# Mutating a minibinder against a Haemophilus parahaemolyticus DUF2393 domain-containing protein

Target sequence: MKLLNWIALSTFIFNVSFAIAAPKKSEVKENQASYSMQNALTITTQEREMIIDQNGQALSQFKYKITNNTDKPMANIQWISVYVHNRQVVYSQDMQLDLENTLQPKQSLSLNLQIPFAKIEEKYRPAFLNTQEKIEVYKVARLIVFSDKTTLTEKE

Starting minibinder: QIRFSEVERSVYYDAGGKPHPPPRLHIIEYVDEEEALRQFRKALRVFEKLGLDDEEFIRSLRESFMKQFR

The two are predicted to dock like this:
Amino acid sequence: MKLLNWIALSTFIFNVSFAIAAPKKSEVKENQASYSMQNALTITTQEREMIIDQNGQALSQFKYKITNNTDKPMANIQWISVYVHNRQVVYSQDMQLDLENTLQPKQSLSLNLQIPFAKIEEKYRPAFLNTQEKIEVYKVARLIVFSDKTTLTEKE
Amino acid sequence: QIRFSEVERSVYYDAGGKPHPPPRLHIIEYVDEEEALRQFRKALRVFEKLGLDDEEFIRSLRESFMKQFR
Repeated sequence: MKLLNWIALSTFIFNVSFAIAAPKKSEVKENQASYSMQNALTITTQEREMIIDQNGQALSQFKYKITNNTDKPMANIQWISVYVHNRQVVYSQDMQLDLENTLQPKQSLSLNLQIPFAKIEEKYRPAFLNTQEKIEVYKVARLIVFSDKTTLTEKE
Repeated sequence: QIRFSEVERSVYYDAGGKPHPPPRLHIIEYVDEEEALRQFRKALRVFEKLGLDDEEFIRSLRESFMKQFR
């Protein structure tokens, strides 16, 4: 009965990557006093994978890449992912990423978000199972907390 | 009012750099209907700018947000 938790722990495979070639920015410095949320942060997703866990449960895995486009380290990022098929929202989740070692300027990180099939409403499950169906993933960034304690928010 | 719980089914990868403590990914849980509606309205403004503003889309977006509170 306890195999599922062990696999969840063992699926945390860490591939640590940073954008190492950060050139010195002495030549062109834009005044970045008013980064927009869209300019400060890039969140992209790749085509989903279907995974069967050790208990036979289907998961939809979405690979995310998150990039800090600013000149300040980020300590916390909040966004909501909105999954859309045929102009209908089929799933959404508001998330916070806590970055203990921060996301440095121009660095990217990757993470996989696994969504259990059971969390998808039954009427939308066929679209998730059919990998030829497109699931568009919109990312709405809500808050960035920088290491210097300043923040960037989307205005209400 | 927002609550956080750790995501059980995430796998963290960093793209090719040095190892360091992985980030923690949390689900943001809305504590009541008022908070869910507030967050829905913020998201809706973004989708309207993208041209996703038909009635059926908006209804499905609202329903999705309302499922995120407990």

All structures were computed, as was every judgment of whether a change raised, lowered or preserved binding; nothing was measured.

## Lys42Pro, Asp54Asn and Phe65Gln

In the binder's helices, Lys42 rested against the target's Glu156 and Phe65 against its Ile80. Between the helices, Asp54 formed a salt bridge with the target's Arg87.

The model predicted impaired binding. The binder shifted, the bridge disappeared and Gln65 left the target's Ile80. Those losses may have mattered, as may proline's tendency to disrupt helices.

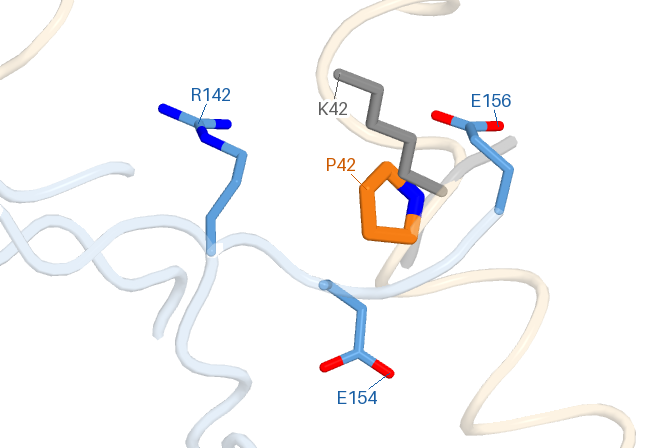
Lys42Pro near Arg142, Glu154 and Glu156, with the old side chain gray, the new one orange and target residues blue. Dashes in these pictures mark polar contacts in a single prediction; the description keeps to bonds found in a majority of the models.

## Ser10Ala, Ala15Glu and Ile28Val

Loop residues Ser10 and Ala15 made little or no contact. Ile28, on the binder's second strand, packed against the target's Gln78 and residues 94–96.

With these mutations, predicted affinity was roughly preserved. Val28 lost the target's Gln78 but kept a backbone hydrogen bond to its Asp94, probably because valine also suits strands. Glu15 bonded to the target's Ser110. The starting design stayed in place.

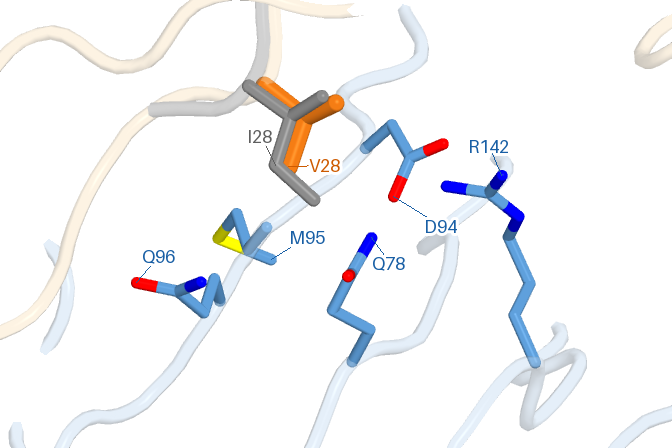
Ile28Val beside target Gln78, Asp94, Met95 and Gln96.

## Tyr13Leu, His20Ile and Arg45Lys

The binder's Tyr13 lay against the target's Ser110, His20 grazed its Asn101, and Arg45 hydrogen-bonded to the backbone of its Lys155 and Glu156.

Modelled binding was weaker than in the best design so far. Leu13 kept only a backbone bond, and Ile20 reached the target's Leu109. Lys45 lost arginine's hydrogen bonds, but the pose also moved, leaving the cause uncertain.

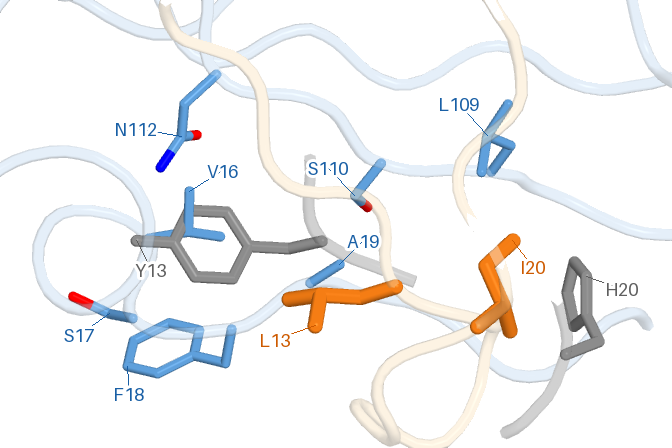
Tyr13Leu and His20Ile near target Leu109, Ser110 and Asn112.

## Asp14Gly, Ile27Leu and Leu52Ser

The binder's Asp14 brushed the target's Ser108 and Leu109, Ile27 packed against its Gln93, and Leu52 against its Tyr138.

This variant was expected to roughly match the best design so far, and was not kept. Leu27, a similar hydrophobic residue, preserved its contact. Gly14 and Ser52 had no steady partners, suggesting that the old contacts were dispensable.

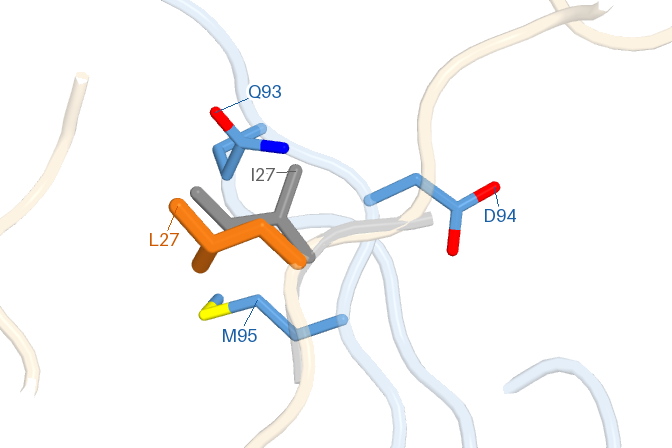
Ile27Leu beside target Gln93, Asp94 and Met95.

## Val11Asn, His20Gln and Pro21Leu

In the binder's long loop, Val11 made a backbone bond with the target's Asn112, while His20 grazed its Asn101 and Pro21 packed against it.

Predicted binding diminished. All three replacements made only glancing contact, so the loop may have lost its footing.

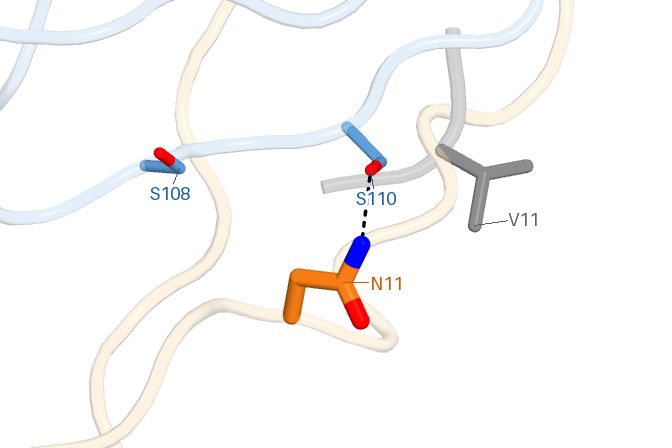
Val11Asn near target Ser108 and Ser110, with the old binder overlaid on the new pose.

## Val11Ile, Arg24Val and Ile27Lys

Along with Val11 and Ile27, this variant changed the binder's Arg24, which met the target's Asp98 through both backbone and side chain.

Afterward, computed affinity was lower. Ile11 lost its backbone bond, and Val24 kept only its backbone bond. Lys27 came close to the target's Lys119, where like charges may have repelled.

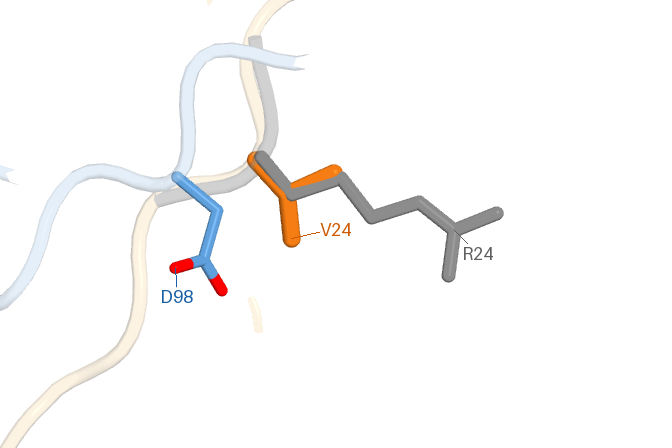
Arg24Val beside target Asp98.

## Asp14Tyr, Arg45Glu and Phe47Trp

The binder's Phe47 sat against the target's hydrophobic Val82, Tyr138 and Val140. Asp14 barely made contact, and Arg45 held the target's C-terminus.

The model indicated impaired binding and a shifted pose. Trp47 kept the same partners, and Tyr14 only brushed the target's Leu109. Glu45 lost the terminal hydrogen bonds, and its negative charge plausibly suited that acidic end poorly.

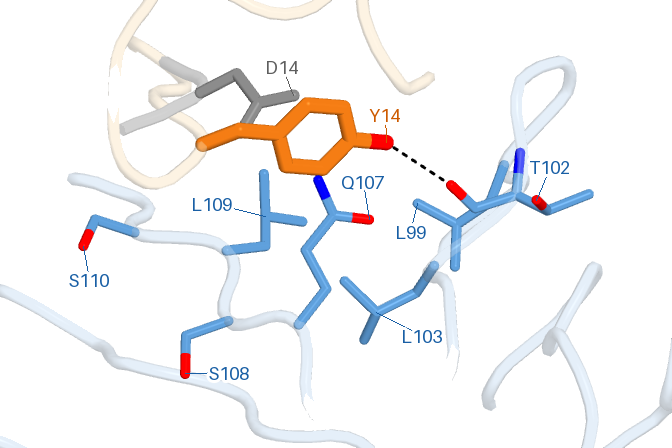
Asp14Tyr near target Ser108, Leu109 and Ser110.

## Tyr13Trp, Ile27Tyr and Ser60Glu

The binder's Tyr13 touched the target's Ser110, and Ile27 its Gln93. Ser60, in the second helix, nestled against the target's Gln88 and Val89.

Predicted affinity fell sharply. Trp13 lost its backbone bond, though Tyr27 and Glu60 gained contacts. The binder moved and lost packing elsewhere, perhaps to accommodate three larger side chains.

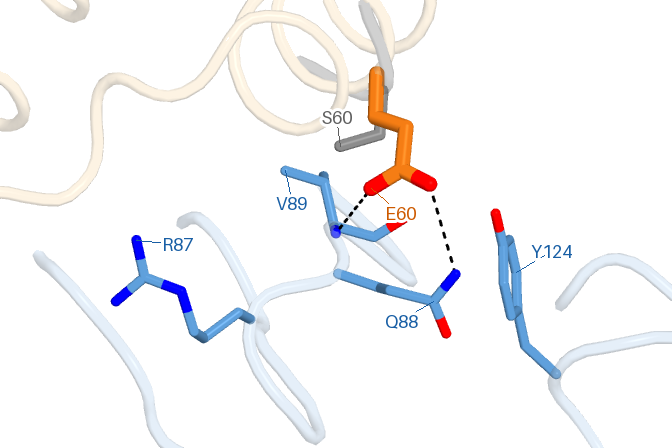
Ser60Glu beside target Arg87, Gln88 and Val89.

## Ser10Ala, Asp14Tyr and Leu25His

The binder's Ser10 and Asp14 scarcely reached the target, whereas Leu25, on the second strand, packed against the target's Trp79, Met95 and Leu97.

Modelled binding was far weaker than in the best design so far. Tyr14 gained packing on the target's Leu109, but His25 lost its hold on the hydrophobic patch. A polar ring probably substituted poorly for leucine there.

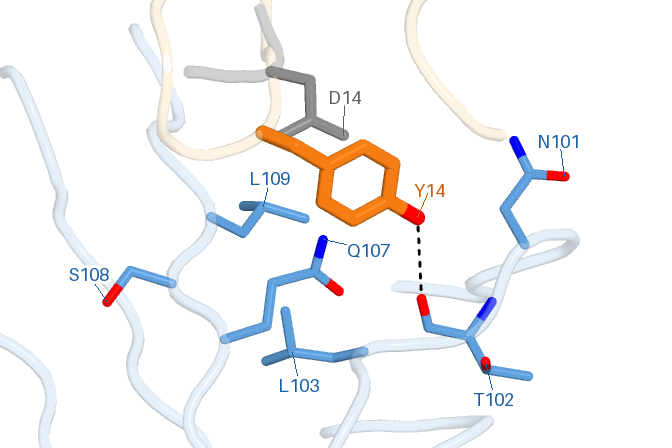
Asp14Tyr near target Gln107, Ser108 and Leu109, with the old binder overlaid on the new pose.

## Phe4Ala, His20Phe and Arg45Met

The binder's Phe4, on its first strand, touched the target's Gln96. His20 grazed the target's Asn101, and Arg45 bonded to its C-terminus.

The variant was predicted to bind about as well as the best design so far, and was set aside. Ala4 lost contact, and Met45 kept packing without hydrogen bonds. Phe20 settled among the target's Leu99, Leu103 and Leu109, possibly offsetting those losses.

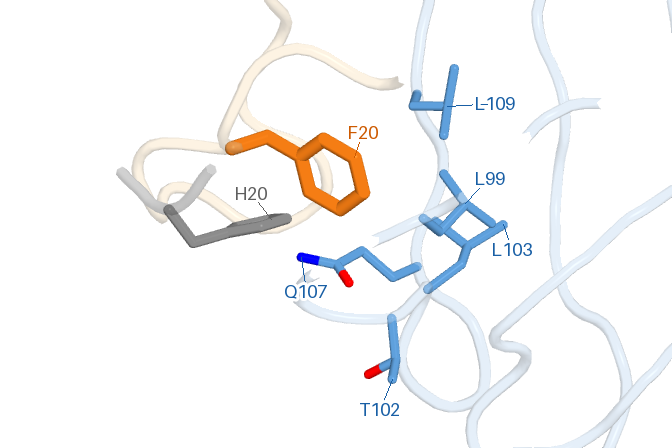
His20Phe among target Leu99, Leu103 and Leu109, with the old binder overlaid on the new pose.

## Tyr12Val, Ala15Glu and His26Tyr

The binder's Tyr12 packed against the target's Leu109, Ala15 had no steady partner, and His26 made a backbone bond with the target's Gln96.

Computed binding diminished. Yet the old contacts survived, and Glu15 added a salt bridge to the target's Lys65. The contacts do not explain this result.

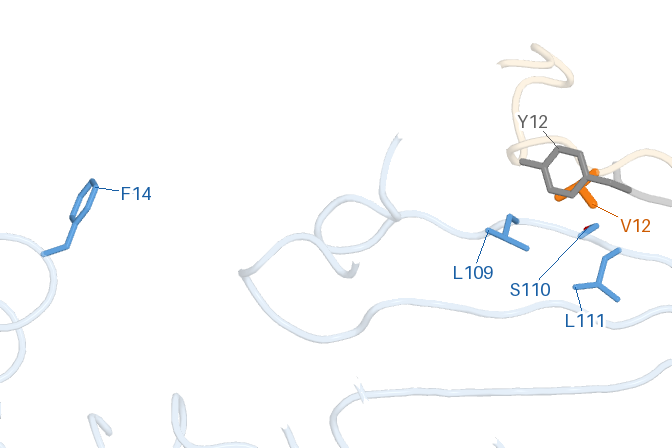
Tyr12Val beside target Leu109, Ser110 and Leu111.

## Pro23Leu, Asp54Tyr and Phe57Trp

The binder's Pro23 lay against the target's Leu97 and Leu99, Asp54 paired with its Arg87, and Phe57 covered its Val84 and Val89.

Predicted affinity was much lower, and the binder could not be placed reliably. Removing a salt bridge while enlarging two packed residues may have spoiled the fit.

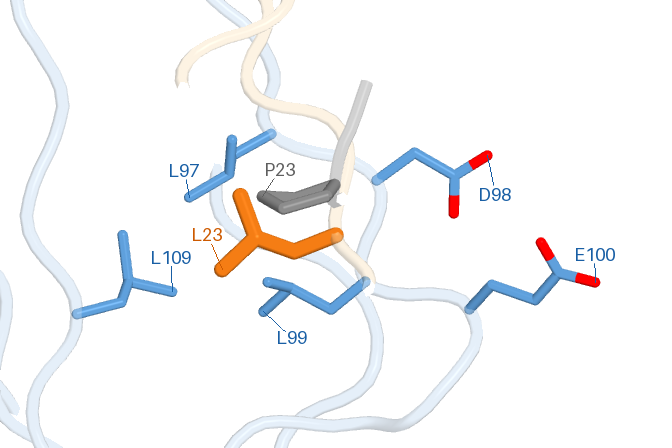
Pro23Leu near target Leu97, Leu99 and Leu109, with the variant overlaid on the earlier pose.

## Tyr13Leu, Glu56Arg and Ser64Gln

The binder's Tyr13 touched the target's Ser110. In the second helix, Glu56 hydrogen-bonded to the target's Gln88, and Ser64 contacted its Val89 and Ser92.

The model predicted improved binding, making this the best design so far. In a shifted pose, Leu13 lost contact and Arg56 lay against the target's Gln88. The longer Gln64 reached the target's Tyr91, while binder Gly51 and Arg70 engaged the target's Arg87 and Glu121. A better-seated helix is a plausible explanation, though no mutation was tested alone.

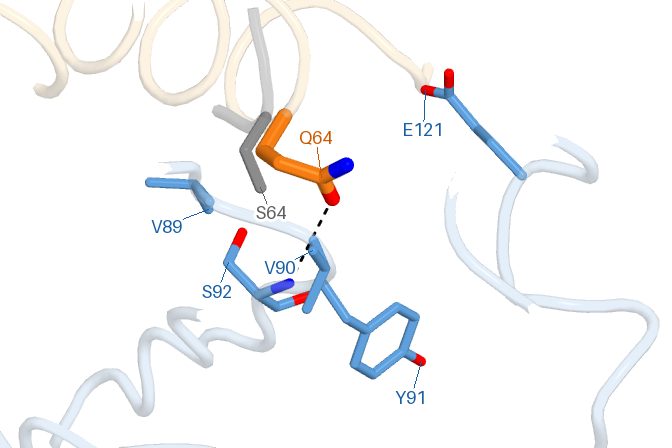
Ser64Gln beside target Val89, Tyr91 and Ser92.

## Arg9Asn, Ile28Val and Arg56Ser

In this new background, the binder's Arg9 only brushed the target's Asn112. Ile28 still packed against the target's Gln78 and residues 94–96, and Arg56 against its Gln88.

Predicted affinity slipped. Asn9 lost contact, Val28 packed less widely and Ser56 barely reached the target. The new Gly51 and Arg70 interactions also vanished. Since Ile28Val had been tolerated earlier, shortening Arg56 seems a likelier cause.

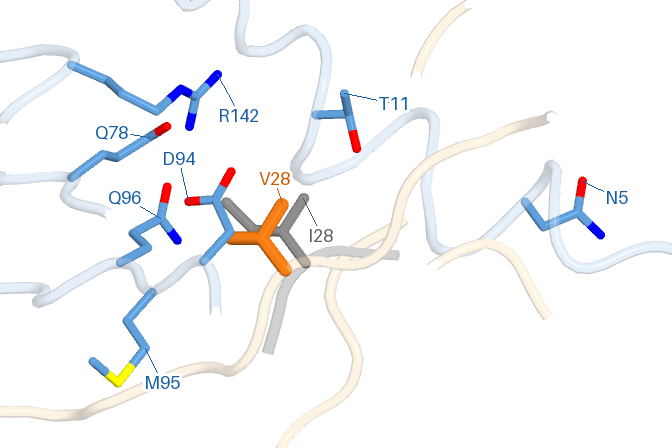
Ile28Val beside target Gln78, Asp94, Met95 and Gln96.

## Ile28Asn, Glu29Tyr and Asp54Trp

The binder's Ile28 paired with the target's strand at Asp94, Glu29 had no steady partner, and Asp54 bridged to the target's Arg87.

Modelled binding was far weaker than in the best design so far, with no dependable pose. Asparagine suits strands less well than isoleucine, and tryptophan cannot form a salt bridge; either could have contributed.

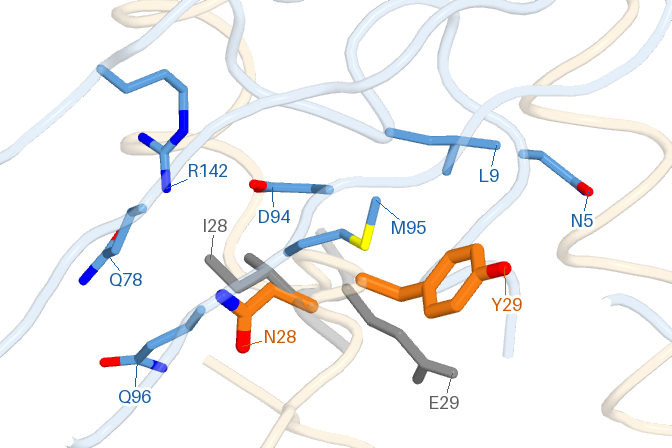
Ile28Asn and Glu29Tyr near target Gln78, Asp94 and Gln96.

## Val11Ala, Pro22Gly and Phe47Met

By now, neither Val11 nor Pro22 in the binder's long loop steadily touched the target. Phe47 packed against the target's Val82 and Tyr138.

This variant was predicted to outperform the best design so far, and replaced it. Ala11 and Gly22 made no steady contact, and Met47 kept only the target's Tyr138. These contacts do not explain the gain, though added flexibility may have helped the binder settle into its shifted pose.

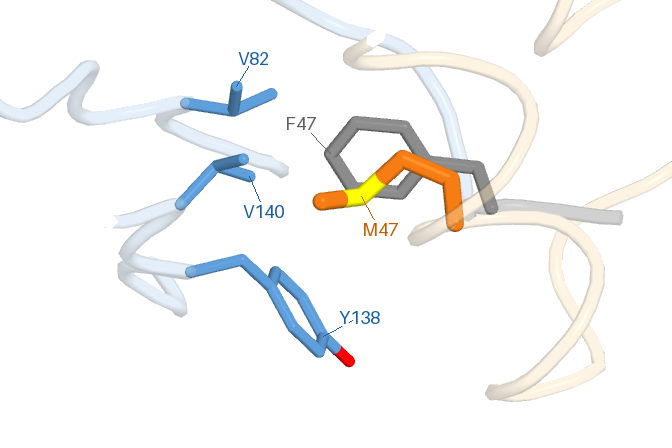
Phe47Met beside target Val82, Tyr138 and Val140.

## Arg9Asn, Arg24Gly and Gln39Arg

The binder's Arg9 now had no steady partner. Arg24 formed a salt bridge with the target's Glu100, and Gln39 hydrogen-bonded to its Arg142.

Computed binding was greatly diminished. Asn9 barely made contact, and Gly24 lost the bridge and may have loosened the strand. Arg39 paired with the target's Asp94 but approached its Arg142, a likely repulsion.

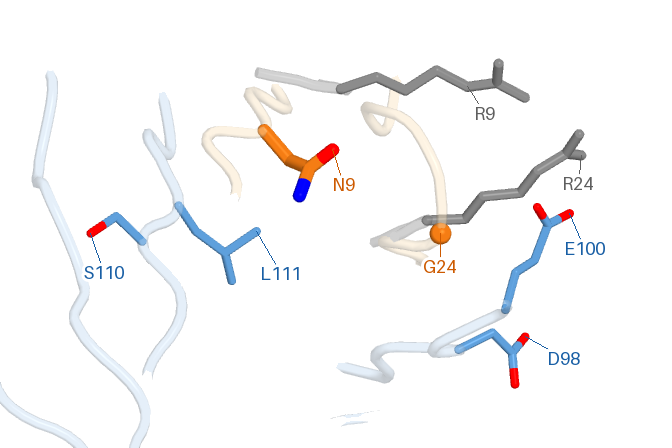
Arg24Gly and Arg9Asn with target Asp98, Glu100, Ser110 and Leu111.

## Lys42Glu, Leu50Phe and Phe57Asp

The binder's Lys42 touched the target's Glu156, Leu50 its Tyr138, and Phe57 its Val84, Arg87 and Val89.

Predicted affinity was much lower, and no reliable pose emerged. Asp57 would put a charge against hydrophobic valines, and Glu42 would face another acid, both probably unfavorable.

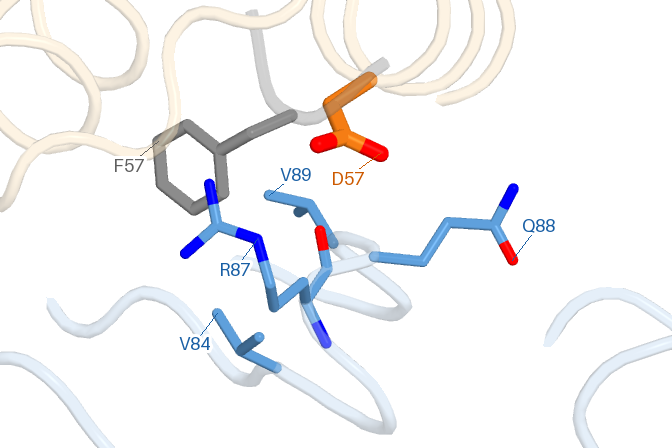
Phe57Asp near target Val84, Arg87 and Val89.

## Leu25Trp, Met47Leu and Gln64Trp

The binder's Leu25 covered the target's Trp79, Met95 and Leu97, and Met47 touched its Tyr138. Gln64 hydrogen-bonded to the target's Ser92 backbone and Glu121.

The model predicted severely impaired binding. Leu47 added the target's Val140, but Trp25 lost its Trp79, and Trp64 lost both hydrogen bonds. Binder Ile28 also shed much of its packing, suggesting that the bulky rings displaced the strand.

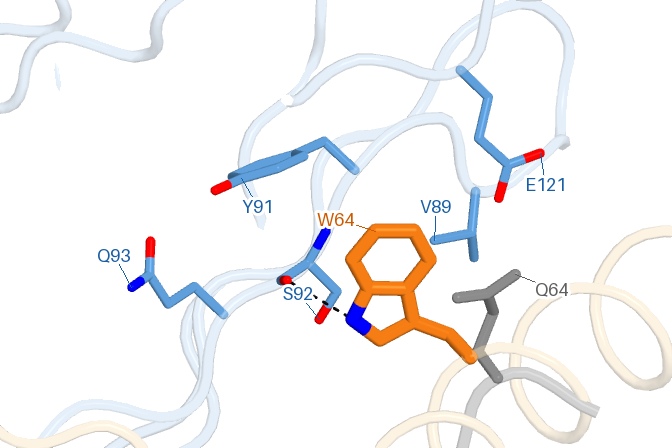
Gln64Trp near target Tyr91, Ser92 and Glu121, with the old binder overlaid on the new pose.

## The resulting design

The best design overall carried Val11Ala, Tyr13Leu, Pro22Gly, Phe47Met, Glu56Arg and Ser64Gln. It was predicted to bind better than the start, with a confidently modelled interface.

Final sequence: QIRFSEVERSAYLDAGGKPHPGPRLHIIEYVDEEEALRQFRKALRVMEKLGLDDERFIRSLREQFMKQFR

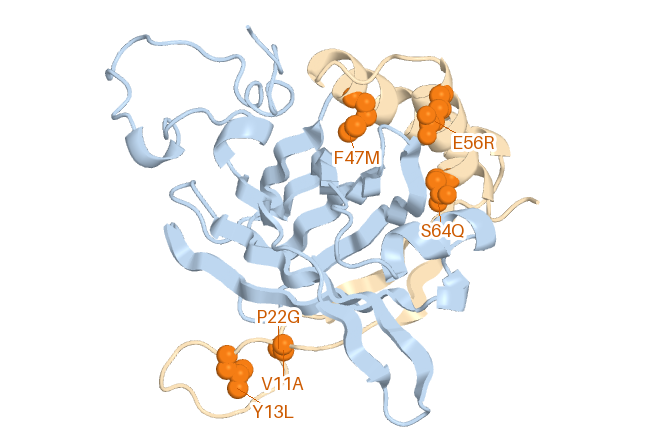
The final complex, with the target pale blue, the binder pale orange and changed side chains as orange spheres.

## What this target wants from a binder

The predictions favor a binder strand whose positions 24, 26 and 28 make backbone bonds with the target's Asp98, Gln96 and Asp94. Along it, they favor arginine at 24 for the target's Glu100, leucine at 25 for its Trp79 patch, and medium-sized hydrophobic residues at 27 and 28.

On the binder's helices, they favor hydrophobic Met47 against the target's Tyr138, and Phe57, Leu61 and Phe65 over its Ile80, Val82, Val84 and Val89. Polar residues complete the fit: binder Asp54 for the target's Arg87, Arg56 for Gln88, a small Ser60 beside Val89, and Gln64 for Ser92 and Glu121.

They disfavor tryptophan at binder positions 25, 57 and 64, polar replacements in the hydrophobic patches, loss of Asp54, and positive charges facing the target's Lys119 or Arg142. Because mutations always came in groups, these preferences remain inferences.